The target, an SRPBCC domain-containing protein from Actinomycetes: MSSYEARLTITREGAGLTARLALPGRTAQDALGAFTEPESLRKWWPGELTADLRRGGAYRVHFAPLGQTMTGVVEAYVPDERLVFTWGWAHELELAGRYQVAVSVHDQPDGTVLELQHGPRPGAELTPREGEVEGHLEGWEYFLPRLALAV

The starting binder, a nanobody: QVQLQESGGGLVQAGGSLRLSCAASGRTPSIDAMGWFRQAPGKEREFVAAVSWSGGSTYNADSVKGRFTISRDNAKNTVSLQMNSLKPEDTAVYYCAAFRRPSGSFPLIPYWGQGTQVTVSS

Predicted structure:
């Protein structure tokens, strides 16, 4: 039988990272839906999504075990193509908007590719807190393979 | 990796009580929270209760608030769930979970137990 193909590549660039996840047999709708549909998101990311998917709308994920909410603002949404939201925490609002996550999905002949960038917002100058970027890397290394299984 | 073993499940009449326990063992010394989730037949796994390891704060789902109490034993990496005033709606497989946060800026990474059955008869 065939060998396993590497599904996930993540590289760090400064305070940011870029991930590429291959999703054989899936559509762009399946892939982006994992970030936009509450039922799909909870399968891989243990939180409750509330989102208003238009520029300026809220993008919130509540993680009950710590009583904490990732809270962001949608910067861009193009159905089945792209979602960009800012990355912050409700308990650290003075630091909100330092980071963003950009998710792009691209149809391929045999599936789709999800590309994710998590890093400083364009034009932002920031010094990451100790361990912050490493934590972002570890988190996506854990969760993106689970997204691939859930879609 | 961390291994989680639940105990204390069983059959109980409505209005009764049960106490679940979960012990963590293995190679994960930095746990940020431990808690319980449950899954009833045909439903998604849902949050029940958790305790934060560093601050000792507890969190309960609204459906169990006032009836269930989570507690921890630091010396044994053990968490317990005291379940009082049980209702038939509490019937589910209860899963122990341990959570590690890669950093203060990312969501929890869960580690799951195998589950223990709780059945509440009317």
């Amino acid at each position: 039988m065939s060998s396993y193909e590497a599904r996930l590549t993540i590289t760090r660039e400064g305070a940011g990272l870029t991930a590429r996840l291959a999703l054989p047999g899936r559509t762009a709708q399946d892939a982006l839906g994992a970030f936009t549909e509450p039922e799909s998101l909870r399968k891989w990311w243990p939180g409750e999504l509330t989102a208003d998917l238009r520029r300026g709308g809220a993008y919130r994920v509540h993680f009950a075990p710590l009583g904490q909410t990732m809270t962001g603002v949608v910067e861009a949404y193009v159905p089945d193509e792209r979602l960009v939201f800012t990355w912050g925490w409700a308990h650290e609002l003075e630091l909100a908007g330092r980071y963003q996550v950009a998710v792009s999905v691209h149809d391929q002949p045999d599936g789709t590719v999800l590309e994710l960038q998590h890093g400083p917002r364009p034009g932002a100058e920031l010094t990451p807190r100790e361990g912050e970027v490493e934590g972002h890397l570890e988190g996506w290394e854990y969760f993106l393979p689970r997204l691939a299984l859930a879609v | 990796q961390v291994q989680l073993q639940e105990s204390g499940g069983g059959l109980v009449q409505a209005g009764g009580s049960l106490r679940l326990s979960c012990a963590a063992s293995g190679r994960t010394p930095s746990i940020d929270a431990m808690g319980w989730f449950r899954q009833a037949p045909g439903k998604e796994r849902e949050f029940v209760a958790a305790v934060s390891w560093s601050g000792g704060s507890t969190y309960n789902a609204d459906s169990v608030k006032g009836r269930f109490t989570i507690s921890r034993d630091n010396a044994k990496n053990t968490v317990s769930l005291q379940m009082n005033s049980l209702k038939p709606e509490d019937t589910a497989v209860y899963y122990c979970a341990a959570f590690r946060r890669p950093s203060g800026s990312f969501p929890l990474i869960p580690y799951w137990g195998q589950g223990t059955q709780v059945t509440v008869s009317s």

The site ran from target Phe63, Pro65 and Leu66, past Trp45, Trp87 and Trp89, to a helix bearing His136, Glu138, Tyr142 and Phe143. The binder's CDR3 reached across it, while framework and CDR2 residues gathered around target Pro65. Numbering is sequential along each chain and follows no antibody scheme. Every structure and binding outcome here was computed rather than measured.

The first mutant changed binder alanine 33 to valine and isoleucine 109 to tyrosine. Ala33, in CDR1, had grazed target Pro65 and Leu66, while Ile109, in CDR3, lay against Glu138, Tyr142 and Phe143. With both swaps built in, the target was predicted to find the binder a looser partner. No reliable pose emerged. Either larger side chain may have crowded the interface.

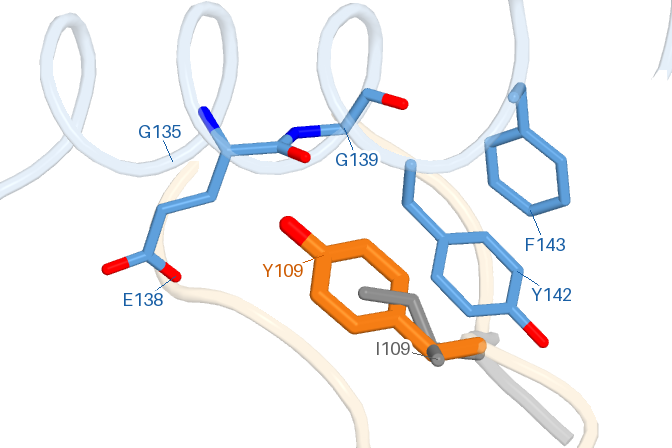
Isoleucine 109 to tyrosine near target Glu138, Tyr142 and Phe143, with the old side chain gray, the new one orange and target residues blue. Throughout, dashed lines are the polar contacts of just the one model drawn; the text goes by what most predictions agree on, which may be fewer bonds.

Next came alanine 50 to valine, in CDR2, where the binder's methyl group had met target Pro65. In silico, this lowered the predicted affinity. The complex could not be placed with confidence, but a branched side chain may have been too bulky beside the proline ring.

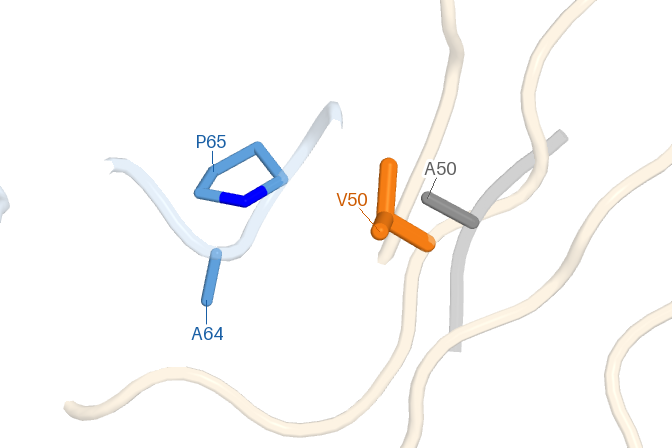
Alanine 50 to valine beside target Ala64 and Pro65.

A CDR3 mutant paired phenylalanine 99 to asparagine with isoleucine 109 to valine. Phe99 had rested on target Pro65, and Ile109 on the helix. The computed verdict was a probable loss in affinity, with no dependable pose. Both swaps removed nonpolar surface, a plausible cost, though their effects could not be separated.

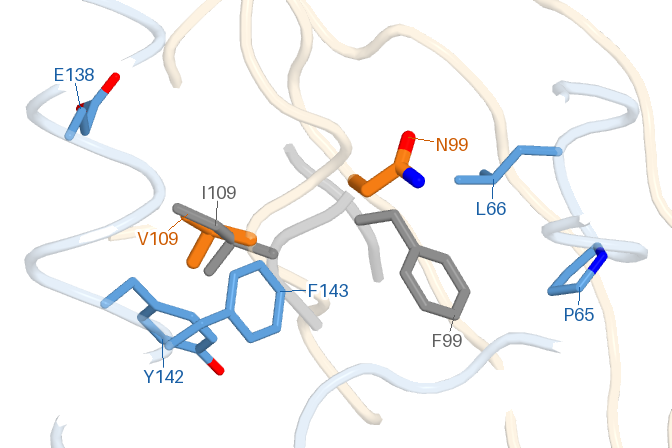
Phenylalanine 99 to asparagine and isoleucine 109 to valine, with target Pro65, Leu66, Tyr142 and Phe143.

Another changed binder proline 102 to tyrosine and proline 110 to leucine. Pro102 had touched target Gly135 and Glu138; Pro110 had touched Tyr142 and Phe143, with a backbone hydrogen bond to Tyr142. In simulations, the mutant was predicted to bind less favorably than the running best, still the starting design. Its placement was uncertain. Proline restricts the backbone, so the swaps may have loosened CDR3.

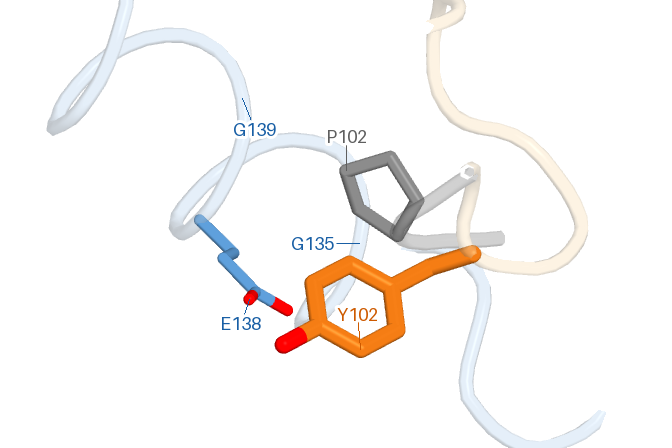
Proline 102 to tyrosine, laid onto the earlier design's pose, near target Gly135, Glu138 and Gly139.

Binder leucine 108 to arginine replaced a side chain lying on target Pro65 and Leu66. The modelled interaction lost strength against the running best. No trustworthy pose showed why, but a charged group would probably suit that nonpolar patch poorly.

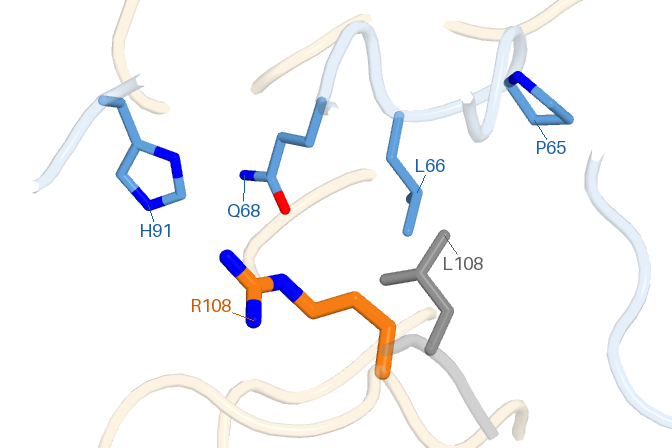
Leucine 108 to arginine near target Pro65, Leu66, Gln68 and His91.

Serine 105 to histidine and phenylalanine 106 to methionine came together in CDR3. Ser105 had touched target Glu132 and made a backbone hydrogen bond to Trp89. Phe106 had sat among target Trp87, His136, Gly139, Trp140 and Phe143. With this pair installed, the target was predicted to find the binder a far tighter partner, and the mutant became the running best.

His105 lay against target Gly88, Glu92 and Tyr99, hydrogen bonded to the backbone of Trp89, and used its own backbone to bond to His136. Met106 kept the phenylalanine's partners except Trp87. Binder Gly104 gained a backbone hydrogen bond to target Trp89, although Pro107 lost target Trp87 and Pro110 lost Phe143. Histidine probably offered more surface and polar contact than serine, and flexible methionine may have eased the fit, but neither swap could be credited alone.

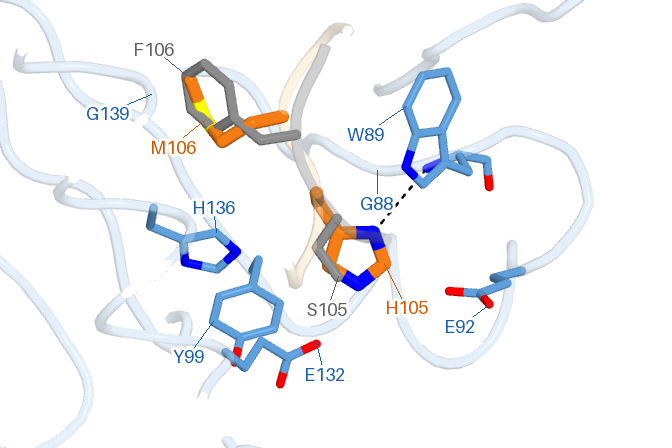
Serine 105 to histidine and phenylalanine 106 to methionine among target Trp89, Glu92, Tyr99 and His136.

On that background came binder arginine 101 to leucine. The arginine had hydrogen bonded to target Gln68 and leaned on Trp89. In silico, the swap raised the expected affinity, and it was carried forward. Leu101 only brushed target Leu66, but the pose shifted. Binder Phe99 gained target Phe63 and Leu66, and Pro102 gained Glu138, while some contacts, including binder Ala50 with Pro65, fell away. The benefit probably came from this resettling, since the leucine's own contact explained little.

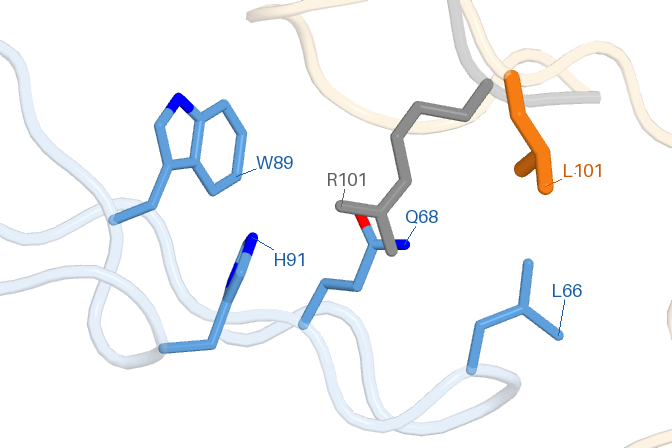
Arginine 101 to leucine near target Leu66, Gln68 and Trp89.

Binder proline 107 to valine altered a residue that now rested on target Phe63, Leu66 and Gln68. The prediction read as a large loss in affinity. Valine kept only Leu66, and binder Phe99 lost target Phe63. The proline ring may have held the loop in a shape that served its neighbors too.

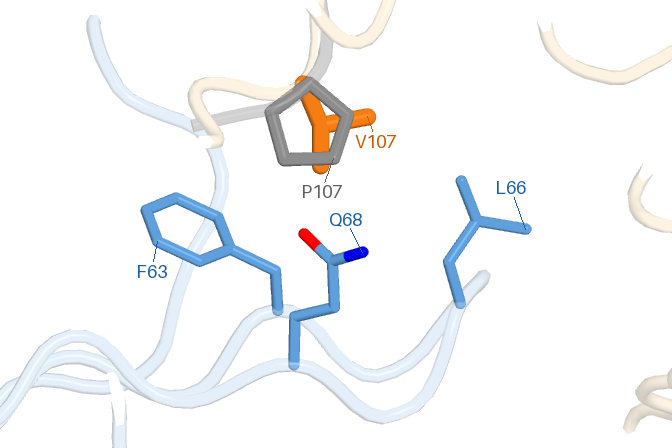
Proline 107 to valine beside target Phe63, Leu66 and Gln68.

The next mutant combined binder methionine 106 to tryptophan with proline 107 to serine. In the running best, Met106 touched target Trp45, Phe63, Trp89 and Phe143, sharing Phe63 with Pro107. In simulations, the mutant was predicted to bind far less favorably and found no convincing pose. A bulky indole, a slacker backbone or both could have been responsible.

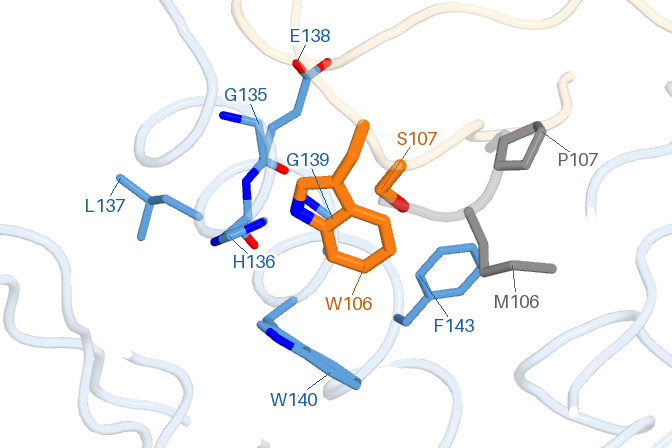
Methionine 106 to tryptophan and proline 107 to serine, laid onto the earlier design's pose, near target His136, Trp140 and Phe143.

Binder methionine 106 to tyrosine was then tried alone, in the same aromatic surroundings. The predicted interaction lost a great deal of strength against the running best. Its geometry was unresolved, but this version of the loop may have needed a side chain that could bend between the target's rings.

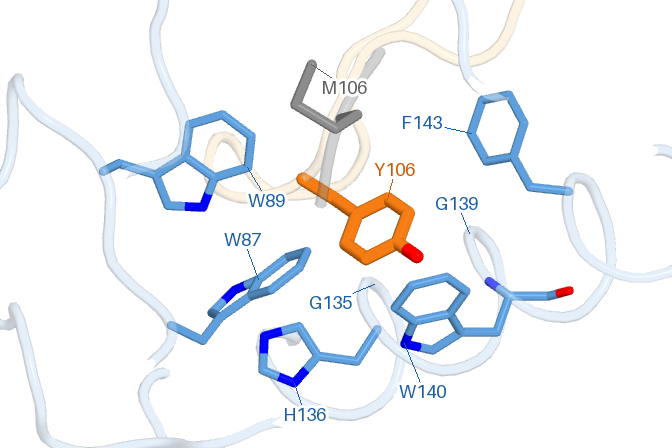
Methionine 106 to tyrosine among target Trp87, Trp89, His136, Trp140 and Phe143.

Glycine 104 to serine added a side chain where the binder's backbone had hydrogen bonded to target Trp87 and His136. With serine there, the target was expected to find the binder a far looser partner. The pose moved, Ser104 made no steady contact, and neighboring His105 lost its packing against those same target residues. Glycine probably allowed a turn that serine could not easily adopt.

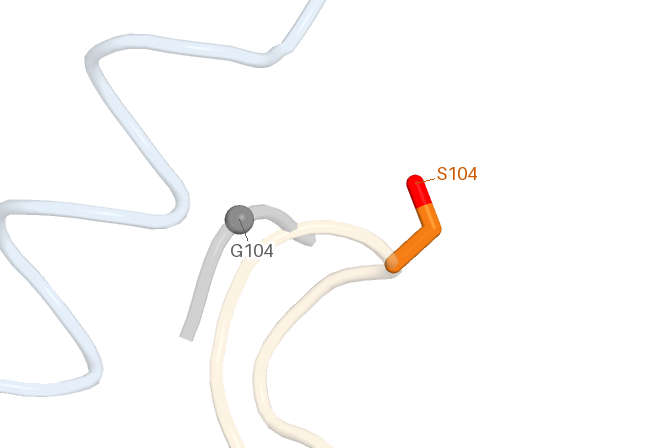
Glycine 104 to serine, with the old binder laid onto the new pose and no target residue near enough to draw.

Binder proline 107 to alanine removed the ring that touched target Phe63, Leu66 and Gln68. In silico, the predicted affinity fell sharply. In a shifted pose, alanine reached target Trp45, Phe63 and Phe143, but binder Phe99 lost Phe63 and Leu66, and Gly104 lost its bond to target Trp87. Even a small replacement was costly, suggesting that backbone shape mattered more than size.

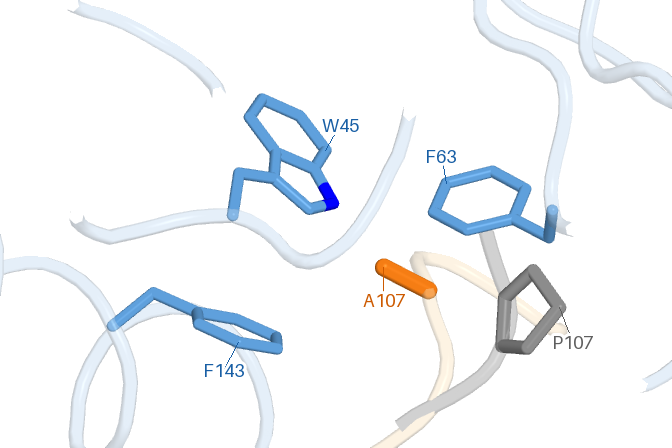
Proline 107 to alanine near target Trp45, Phe63 and Phe143, with the old binder laid onto the new pose.

Binder proline 102 to alanine was then paired with proline 107 to histidine. The former had lain on target Gly135 and Glu138, the latter on Phe63, Leu66 and Gln68. The calculation pointed to a large loss in affinity. As the pose changed, Ala102 kept only Gly135, and His107 turned to target His136, Gly139, Trp140 and Phe143. Binder Phe99 and Gly104 lost the same contacts as with Ala107, so removing Pro107 may have been enough to explain the result.

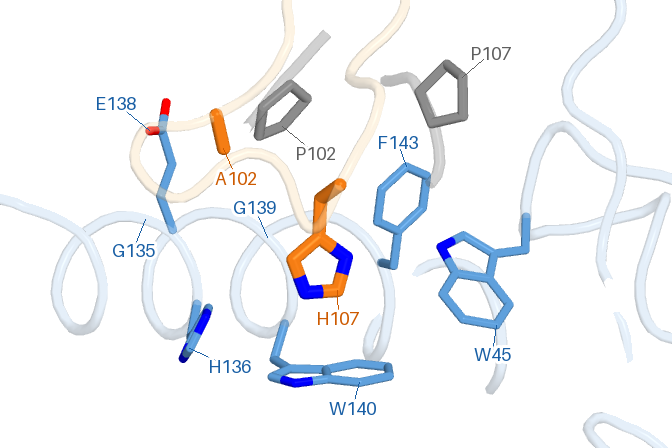
Proline 102 to alanine and proline 107 to histidine near target Gly135, His136, Trp140 and Phe143, with the old binder laid onto the new pose.

Binder leucine 108 to proline changed a residue that by now lay against target Glu138, Tyr142 and Phe143. The modelled interaction gained strength over the running best, and the swap was kept. The pose shifted, placing Pro108 on target Pro46, Phe63 and Leu66. Binder Phe47, Ala50 and Tyr59 recovered target Ala64, Pro65 and Gly67, respectively, while Phe99 gave up Phe63 and Leu66. Consecutive prolines may have stiffened CDR3 in a shape that let the rest of the nanobody sit closer.

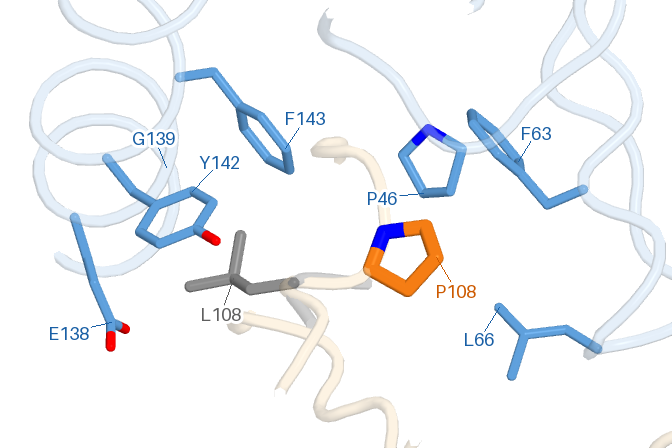
Leucine 108 to proline, with target Pro46, Phe63, Leu66, Tyr142 and Phe143.

Binder proline 107 to leucine was tried in this new setting, where the ring touched target Trp45, Phe63 and Phe143. With leucine in place, the target was predicted to find the binder a looser partner. Leucine kept Trp45 and Phe143 and reached target Val61 and Met70, but hydrogen bonds from binder Gly104 to Trp89 and from binder His105 to His136 disappeared. The longer reach apparently did not repay the disturbance to the loop.

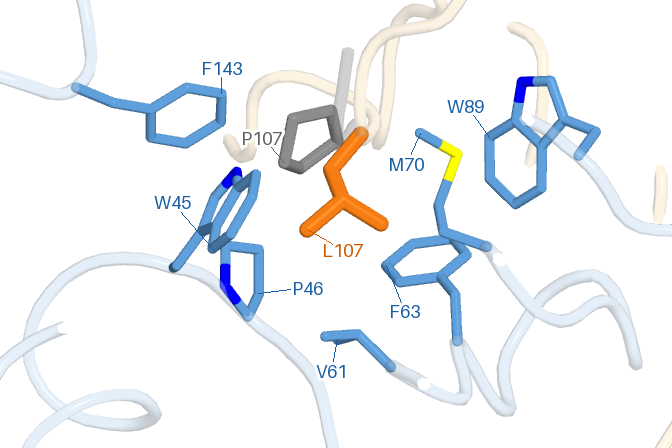
Proline 107 to leucine among target Trp45, Val61, Phe63, Met70 and Phe143.

The best design overall carried arginine 101 to leucine, serine 105 to histidine, phenylalanine 106 to methionine and leucine 108 to proline. It had a confidently modelled interface and was predicted to bind far better than the start.

Its sequence: QVQLQESGGGLVQAGGSLRLSCAASGRTPSIDAMGWFRQAPGKEREFVAAVSWSGGSTYNADSVKGRFTISRDNAKNTVSLQMNSLKPEDTAVYYCAAFRLPSGHMPPIPYWGQGTQVTVSS

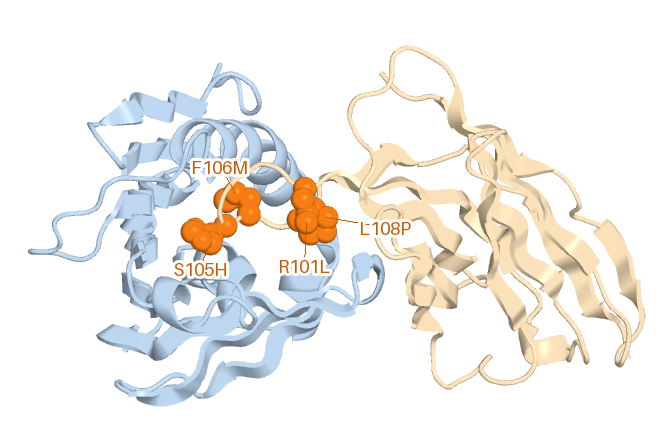
The whole final complex, with the target pale blue, the binder pale orange and side chains that differ from the start as orange spheres.

The predictions favored a shaped, largely nonpolar CDR3 against this target. At its center, they favored glycine at 104, whose backbone bonded to target Trp89, and histidine at 105 paired with flexible methionine at 106 near target His136. Prolines at 107 and 108 met the target's aromatic patch around Phe63, and leucine was preferred to arginine at 101. Binder Pro102, Ile109 and Pro110 covered the helix, while Phe37, Phe47, Phe99 and small Ala50 enclosed target Pro65, with Tyr59 bonding to the backbone of target Leu66. Salt bridges from binder Arg100 to target Glu138 and from binder Glu44 to target Arg42 were present but untested.

The predictions argued most strongly against replacing Pro107, adding a side chain at 104 or exchanging Met106 for tyrosine. They also disfavored valine at 50, arginine at 108 and the paired swaps involving Phe99, Pro102, Ile109 or Pro110. New contacts at one position tended to help only when the surrounding loop still fitted.